The target is a hydrogenase maturation factor from Rhodospirillales: MCMAVPSRITAIDNGVATVEAFGQSRTTSLMLLADEVVVGDFVILGPGGTFAAEKVEPEMAAETLAYLTEVLAAGQA

The starting design is a helical minibinder of 94 residues: SMGVEEVREFVEDLVRRIVEEGISRRRVVEEVIDQIDSEEVIYDAVDIVEELMEEYPEDSPEYKALDQIYQILSVARDSVGDYLEYVAMRKARQ

The site spans target residues S29 to E36, along with P47, G48, T50, F51, A53 and E54. It is mostly loop, with S29, A53 and E54 in strands, and it offers nonpolar side chains, backbone groups and a few acidic residues. The binder faces it with helices 2, 4 and 5. All structures and binding outcomes here are computed, and none has been measured.

Each mutant is made from the reference, the best design so far, and compared with it. A substitution is carried forward only when its mutant becomes the new reference.

What happens with V to F at position 29, where the binder's helix 2 rests against target L32?

Result: Predicted binding is far weaker. The model cannot place this mutant on the target with confidence, so there are no new contacts to interpret. A plausible reason is that the aromatic ring is too large for the space valine occupies.

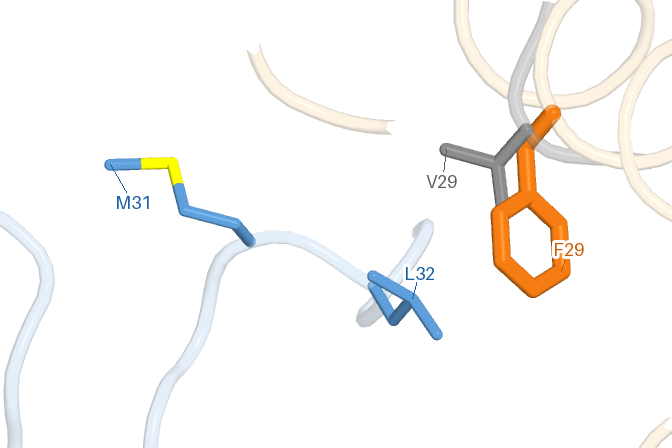
V to F at binder position 29, with the old side chain in gray, the new one in orange, and target M31 and L32 in blue. In every panel, a dashed line is a polar contact in that particular model; the text follows the consensus of the predictions, so the two can differ.

Binder R25, on helix 2, hydrogen bonds to the backbone of target M31 and L33. What does R to G at position 25 do?

Result: The mutant is less likely to bind, by the model. Glycine keeps no lasting contact with the target, although binder I72 now packs against target L32. That gain apparently cannot replace the hydrogen bonds of arginine's guanidinium group.

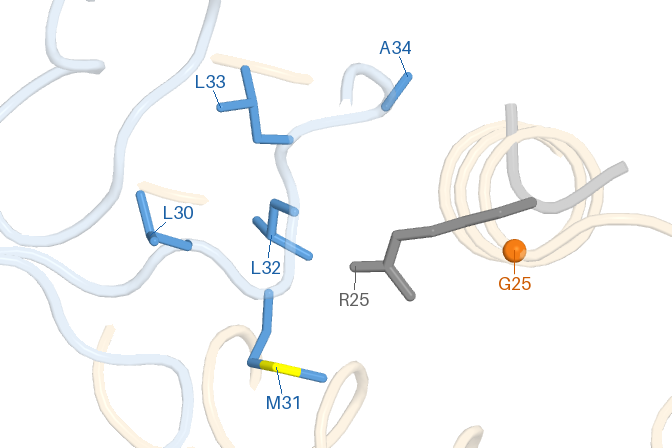
R to G at binder position 25, beside the target loop from L30 to A34.

How does the binder fare with D to P at position 82, a helix 5 residue that touches target P47 and hydrogen bonds to target T50?

Result: Predicted binding is about the same. Proline keeps the contact with P47 and loses the hydrogen bond, which suggests that this bond contributes little.

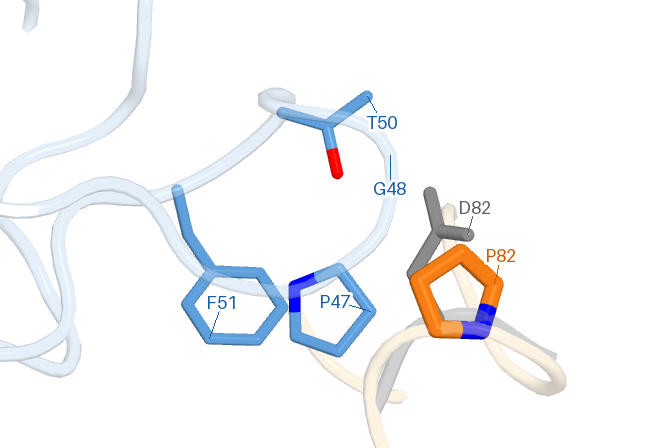
D to P at binder position 82, with target P47, G48, T50 and F51.

What about R to F at position 25, which puts an aromatic ring where arginine bonds to the backbone of target M31 and L33?

Result: The substitution is computed to be unfavorable. Phenylalanine lies against M31, but its side chain cannot make arginine's hydrogen bonds, and the bond from binder D82 to target T50 also disappears. Nonpolar contact seems a poor exchange for a polar grip on this loop.

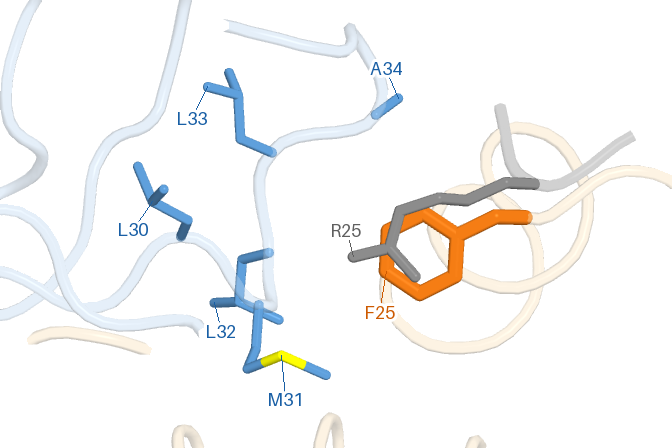
R to F at binder position 25, with target residues L30 to A34.

Methionine is long and flexible but uncharged. How does R to M at position 25 compare with arginine and its bonds to target M31 and L33?

Result: Predicted binding is weaker. Methionine finds no stable partner on the target, so reach alone appears insufficient without groups that donate hydrogen bonds.

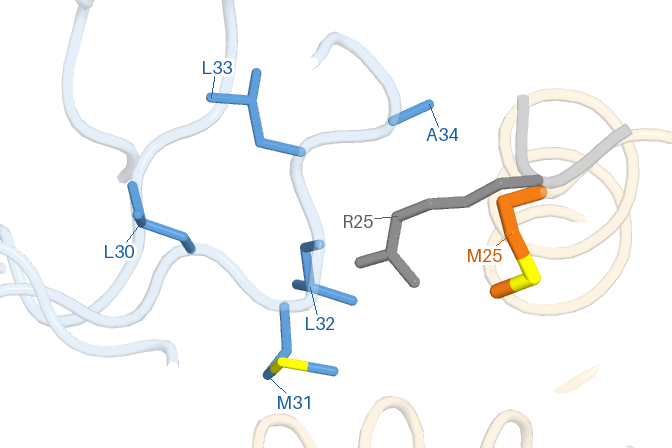
R to M at binder position 25, next to target residues L30 to A34.

Tryptophan has both a large ring and an NH group. What follows from R to W at position 25, in place of arginine's links to target M31 and L33?

Result: By the model, this mutant is less likely to bind. Tryptophan leans on M31 and hydrogen bonds to the L33 backbone, but the bond to M31 is gone, as is the one from binder D82 to target T50. The rigid ring probably reproduces only part of what arginine does.

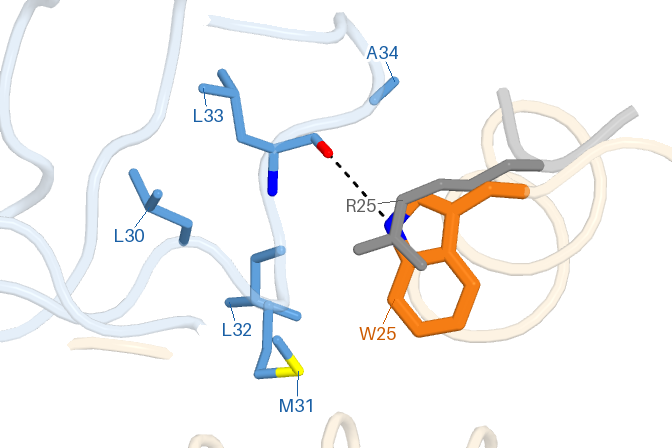
R to W at binder position 25, alongside target residues L30 to A34.

Binder E85, on helix 5, lies against target P47. Does it matter if the side chain is shortened, with E to D at position 85?

Result: The substitution is computed to be roughly neutral. Aspartate keeps the charge and still reaches P47, so glutamate's extra length looks dispensable.

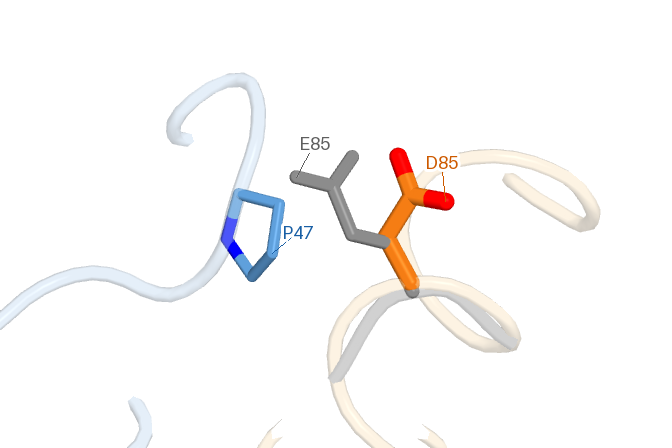
E to D at binder position 85, with target P47.

What is the effect of Y to S at position 86, where a ring on binder helix 5 meets target P47, F51 and A53?

Result: Predicted binding hardly changes. Serine retains only the contact with F51. Elsewhere, binder V75 gains contact with target S29, while binder D82 loses its bond to target T50. The contacts do not explain why removing so much side chain costs so little.

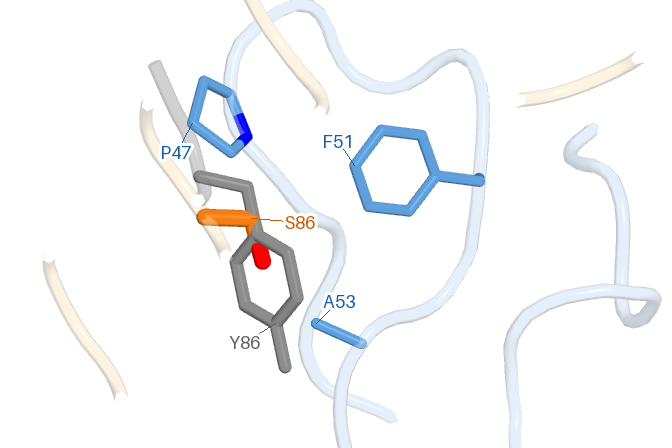
Y to S at binder position 86, with target P47, F51 and A53.

Further along helix 5, binder M89 only grazes target P47. What comes of M to F at position 89?

Result: The mutant is about as likely to bind as the reference, by the model. Phenylalanine makes no consistent contact with the target, probably because this position lies at the rim of the interface.

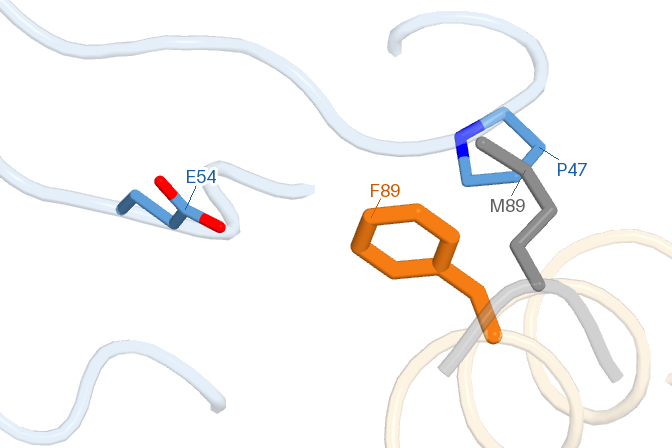
M to F at binder position 89, with target P47 and E54.

Binder I33, on helix 2, has only marginal contact with target L32. What does I to L at position 33 change?

Result: Predicted binding is stronger, and this mutant replaces the starting design as the reference. The new leucine packs against target L32. Leucine is the same size as isoleucine but branches further from the backbone, so the gain likely comes from a shape that suits this spot.

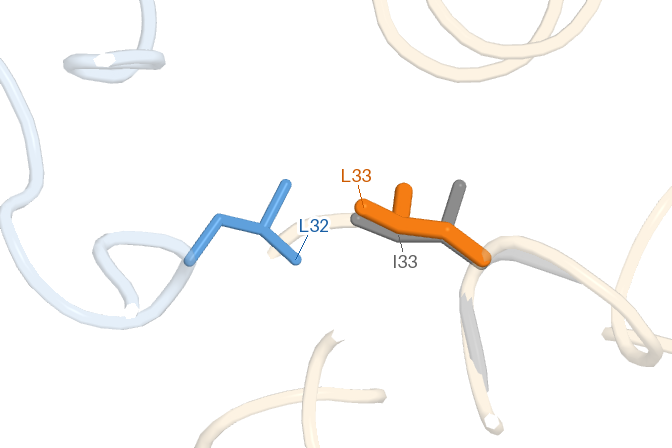
I to L at binder position 33, with target L32.

What if a negative charge is added with S to D at position 74, where binder helix 4 has no regular contact with the target?

Result: The computed effect is neutral. Aspartate does not engage the target either. Binder V75 picks up target S29 and binder S79 hydrogen bonds to target T50, but these additions bring no evident benefit.

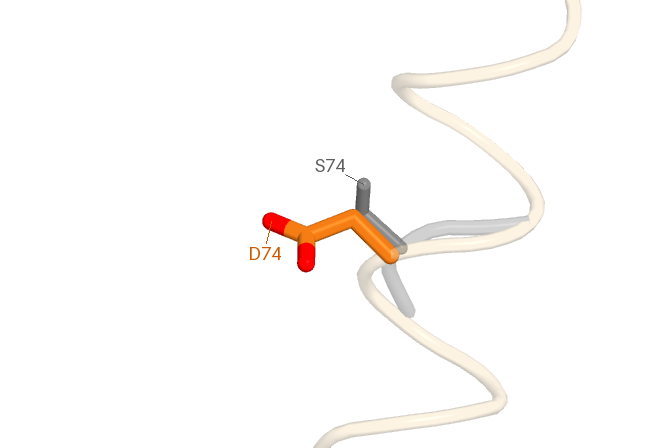
S to D at binder position 74, with no target residue near enough to be drawn.

Binder Q68, also on helix 4, has no settled partner on the target. How does Q to L at position 68 turn out?

Result: The substitution is computed to be favorable, and it joins the leucine at position 33 in a new reference. L68 just brushes target M31, while binder V29 gains contact with target A34 and binder V75 with target S29. A nonpolar neighbor may suit M31, or leucine may help the helices settle on the site, but so light a contact leaves the cause uncertain.

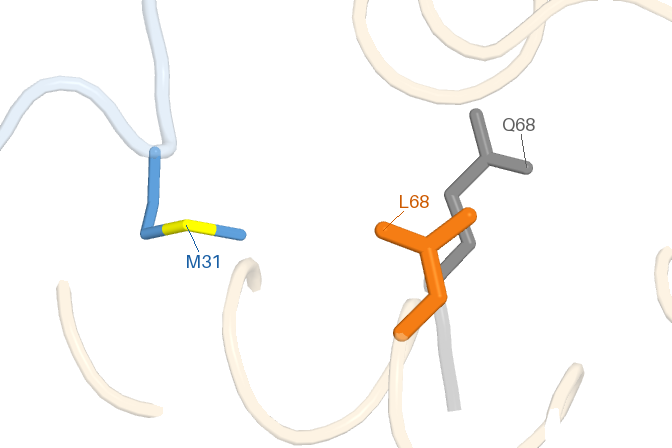
Q to L at binder position 68, with target M31.

What happens when the binder's glutamate against target P47 becomes nonpolar, with E to I at position 85?

Result: Predicted binding stays level with the reference. Isoleucine touches P47 as glutamate does, and binder S79 forms a hydrogen bond to target T50. Taken with the aspartate mutant, this suggests that neither charge nor exact shape matters much here.

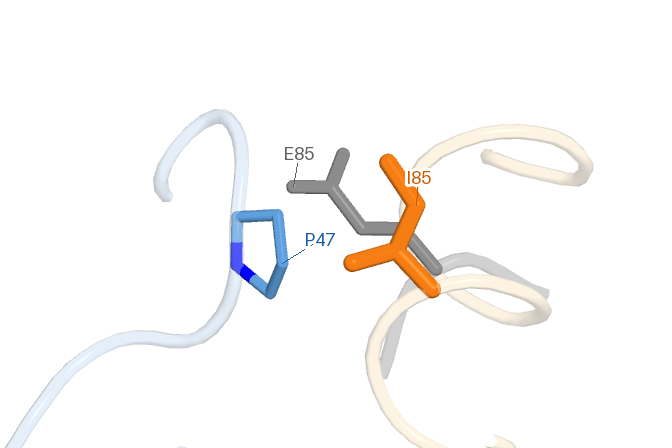
E to I at binder position 85, beside target P47.

In the current reference, binder D82 touches target P47 but no longer bonds to target T50. What does D to P at position 82 do in this setting?

Result: The model finds binding about equally likely. Proline stays against P47, and binder S79 gains a hydrogen bond to T50. Proline often disrupts a helix, so its tolerance in both settings may reflect its place near the start of helix 5.

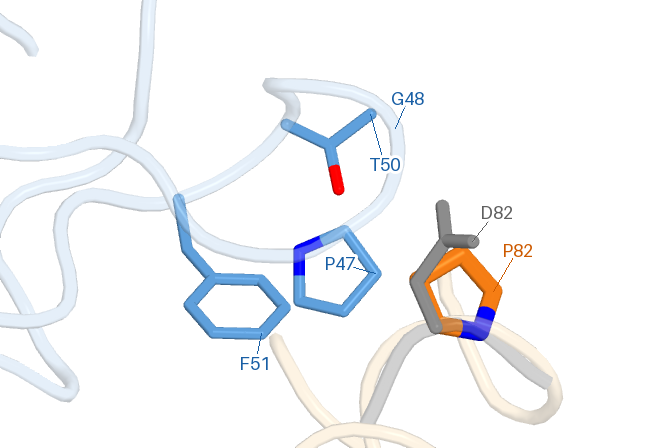
D to P at binder position 82, near target P47, G48, T50 and F51.

Binder I72, on helix 4, skims target M31 and L32. What is the outcome of F in its place, I to F at position 72?

Result: Binding is predicted to be weaker. Phenylalanine packs against L32 but no longer touches M31. Its broad, rigid ring may fit poorly between them, a reminder that a closer contact with one residue need not help the interface as a whole.

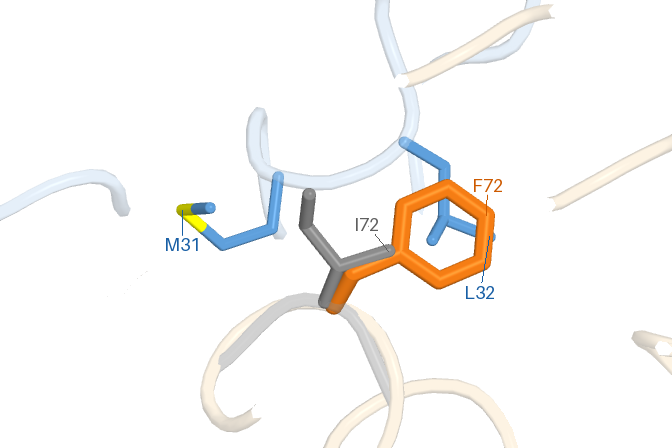
I to F at binder position 72, with target M31 and L32.

Binder Y83, on helix 5, sits against target L32. What does removing its hydroxyl do, with Y to F at position 83?

Result: Predicted binding is essentially unchanged. Phenylalanine preserves the contact with L32, which implies that the ring supplies this interaction and the hydroxyl adds little.

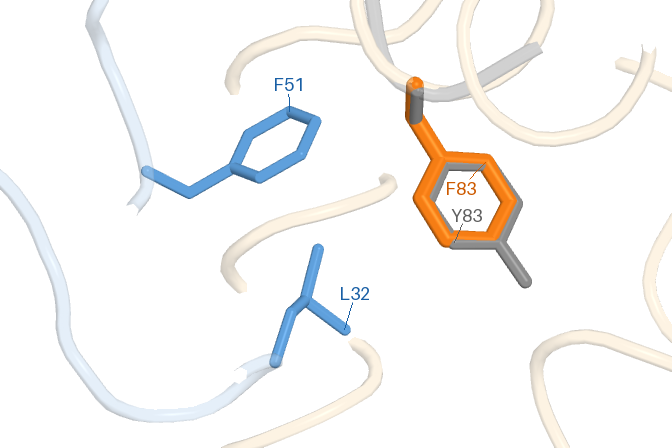
Y to F at binder position 83, with target L32 and F51.

How does I to M at position 72 fare, placing an unbranched side chain where isoleucine lightly touches target M31 and L32?

Result: This mutant is more likely to bind, by the model, and becomes the reference. Methionine packs against both M31 and L32. Binder V29 also gains target L33 and binder S79 bonds to target T50, while binder V75 loses contact with target M31. Methionine probably bends into a space that isoleucine underfills and phenylalanine is too rigid to match.

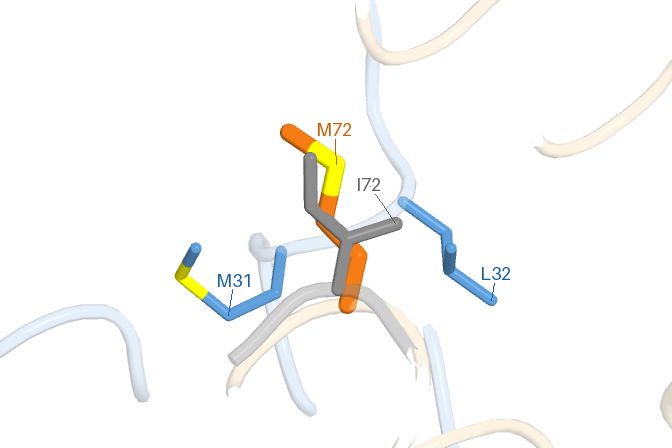
I to M at binder position 72, beside target M31 and L32.

The best design overall combines I to L at position 33, Q to L at position 68 and I to M at position 72. Its predicted binding is far stronger than that of the starting design, and its interface is modelled with confidence.

Its sequence is: SMGVEEVREFVEDLVRRIVEEGISRRRVVEEVLDQIDSEEVIYDAVDIVEELMEEYPEDSPEYKALDLIYQMLSVARDSVGDYLEYVAMRKARQ

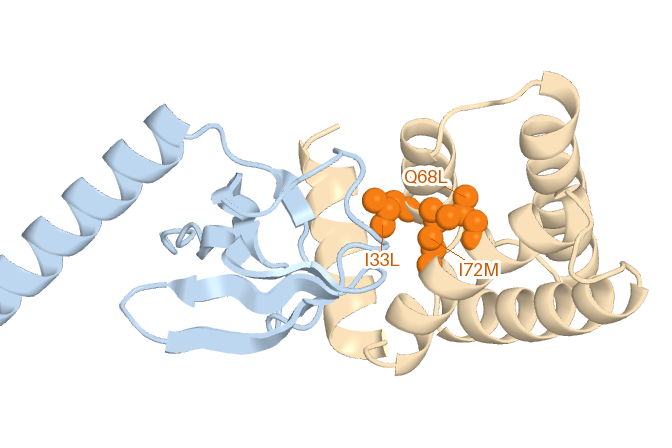
The whole final complex, with the target in pale blue, the binder in pale orange, and the substituted side chains at binder positions 33, 68 and 72 as orange spheres.

What does this target want from a binder?

The predictions favor a polar hold on the target's loop backbone, together with well-fitted nonpolar packing around target M31 and L32. Arginine at binder position 25 supplies the hold, bonding to the backbone of target L30, M31 and L33 in the best design. For the packing, the model favors a small valine at 29, leucine at 33 and 68, and a flexible methionine at 72, while either tyrosine or phenylalanine serves at 83. Binder Q71 and V75 also pack against the site, and salt bridges join binder R26 to target D35 and binder R93 to target E54, but no mutant tests these residues.

Binder positions 74, 82, 85, 86 and 89 accept the substitutions tried with little predicted effect, even though several touch the target. What the predictions disfavor is replacing R25 with glycine or a hydrophobic side chain, and placing a bulky phenylalanine at position 72 or, above all, at position 29.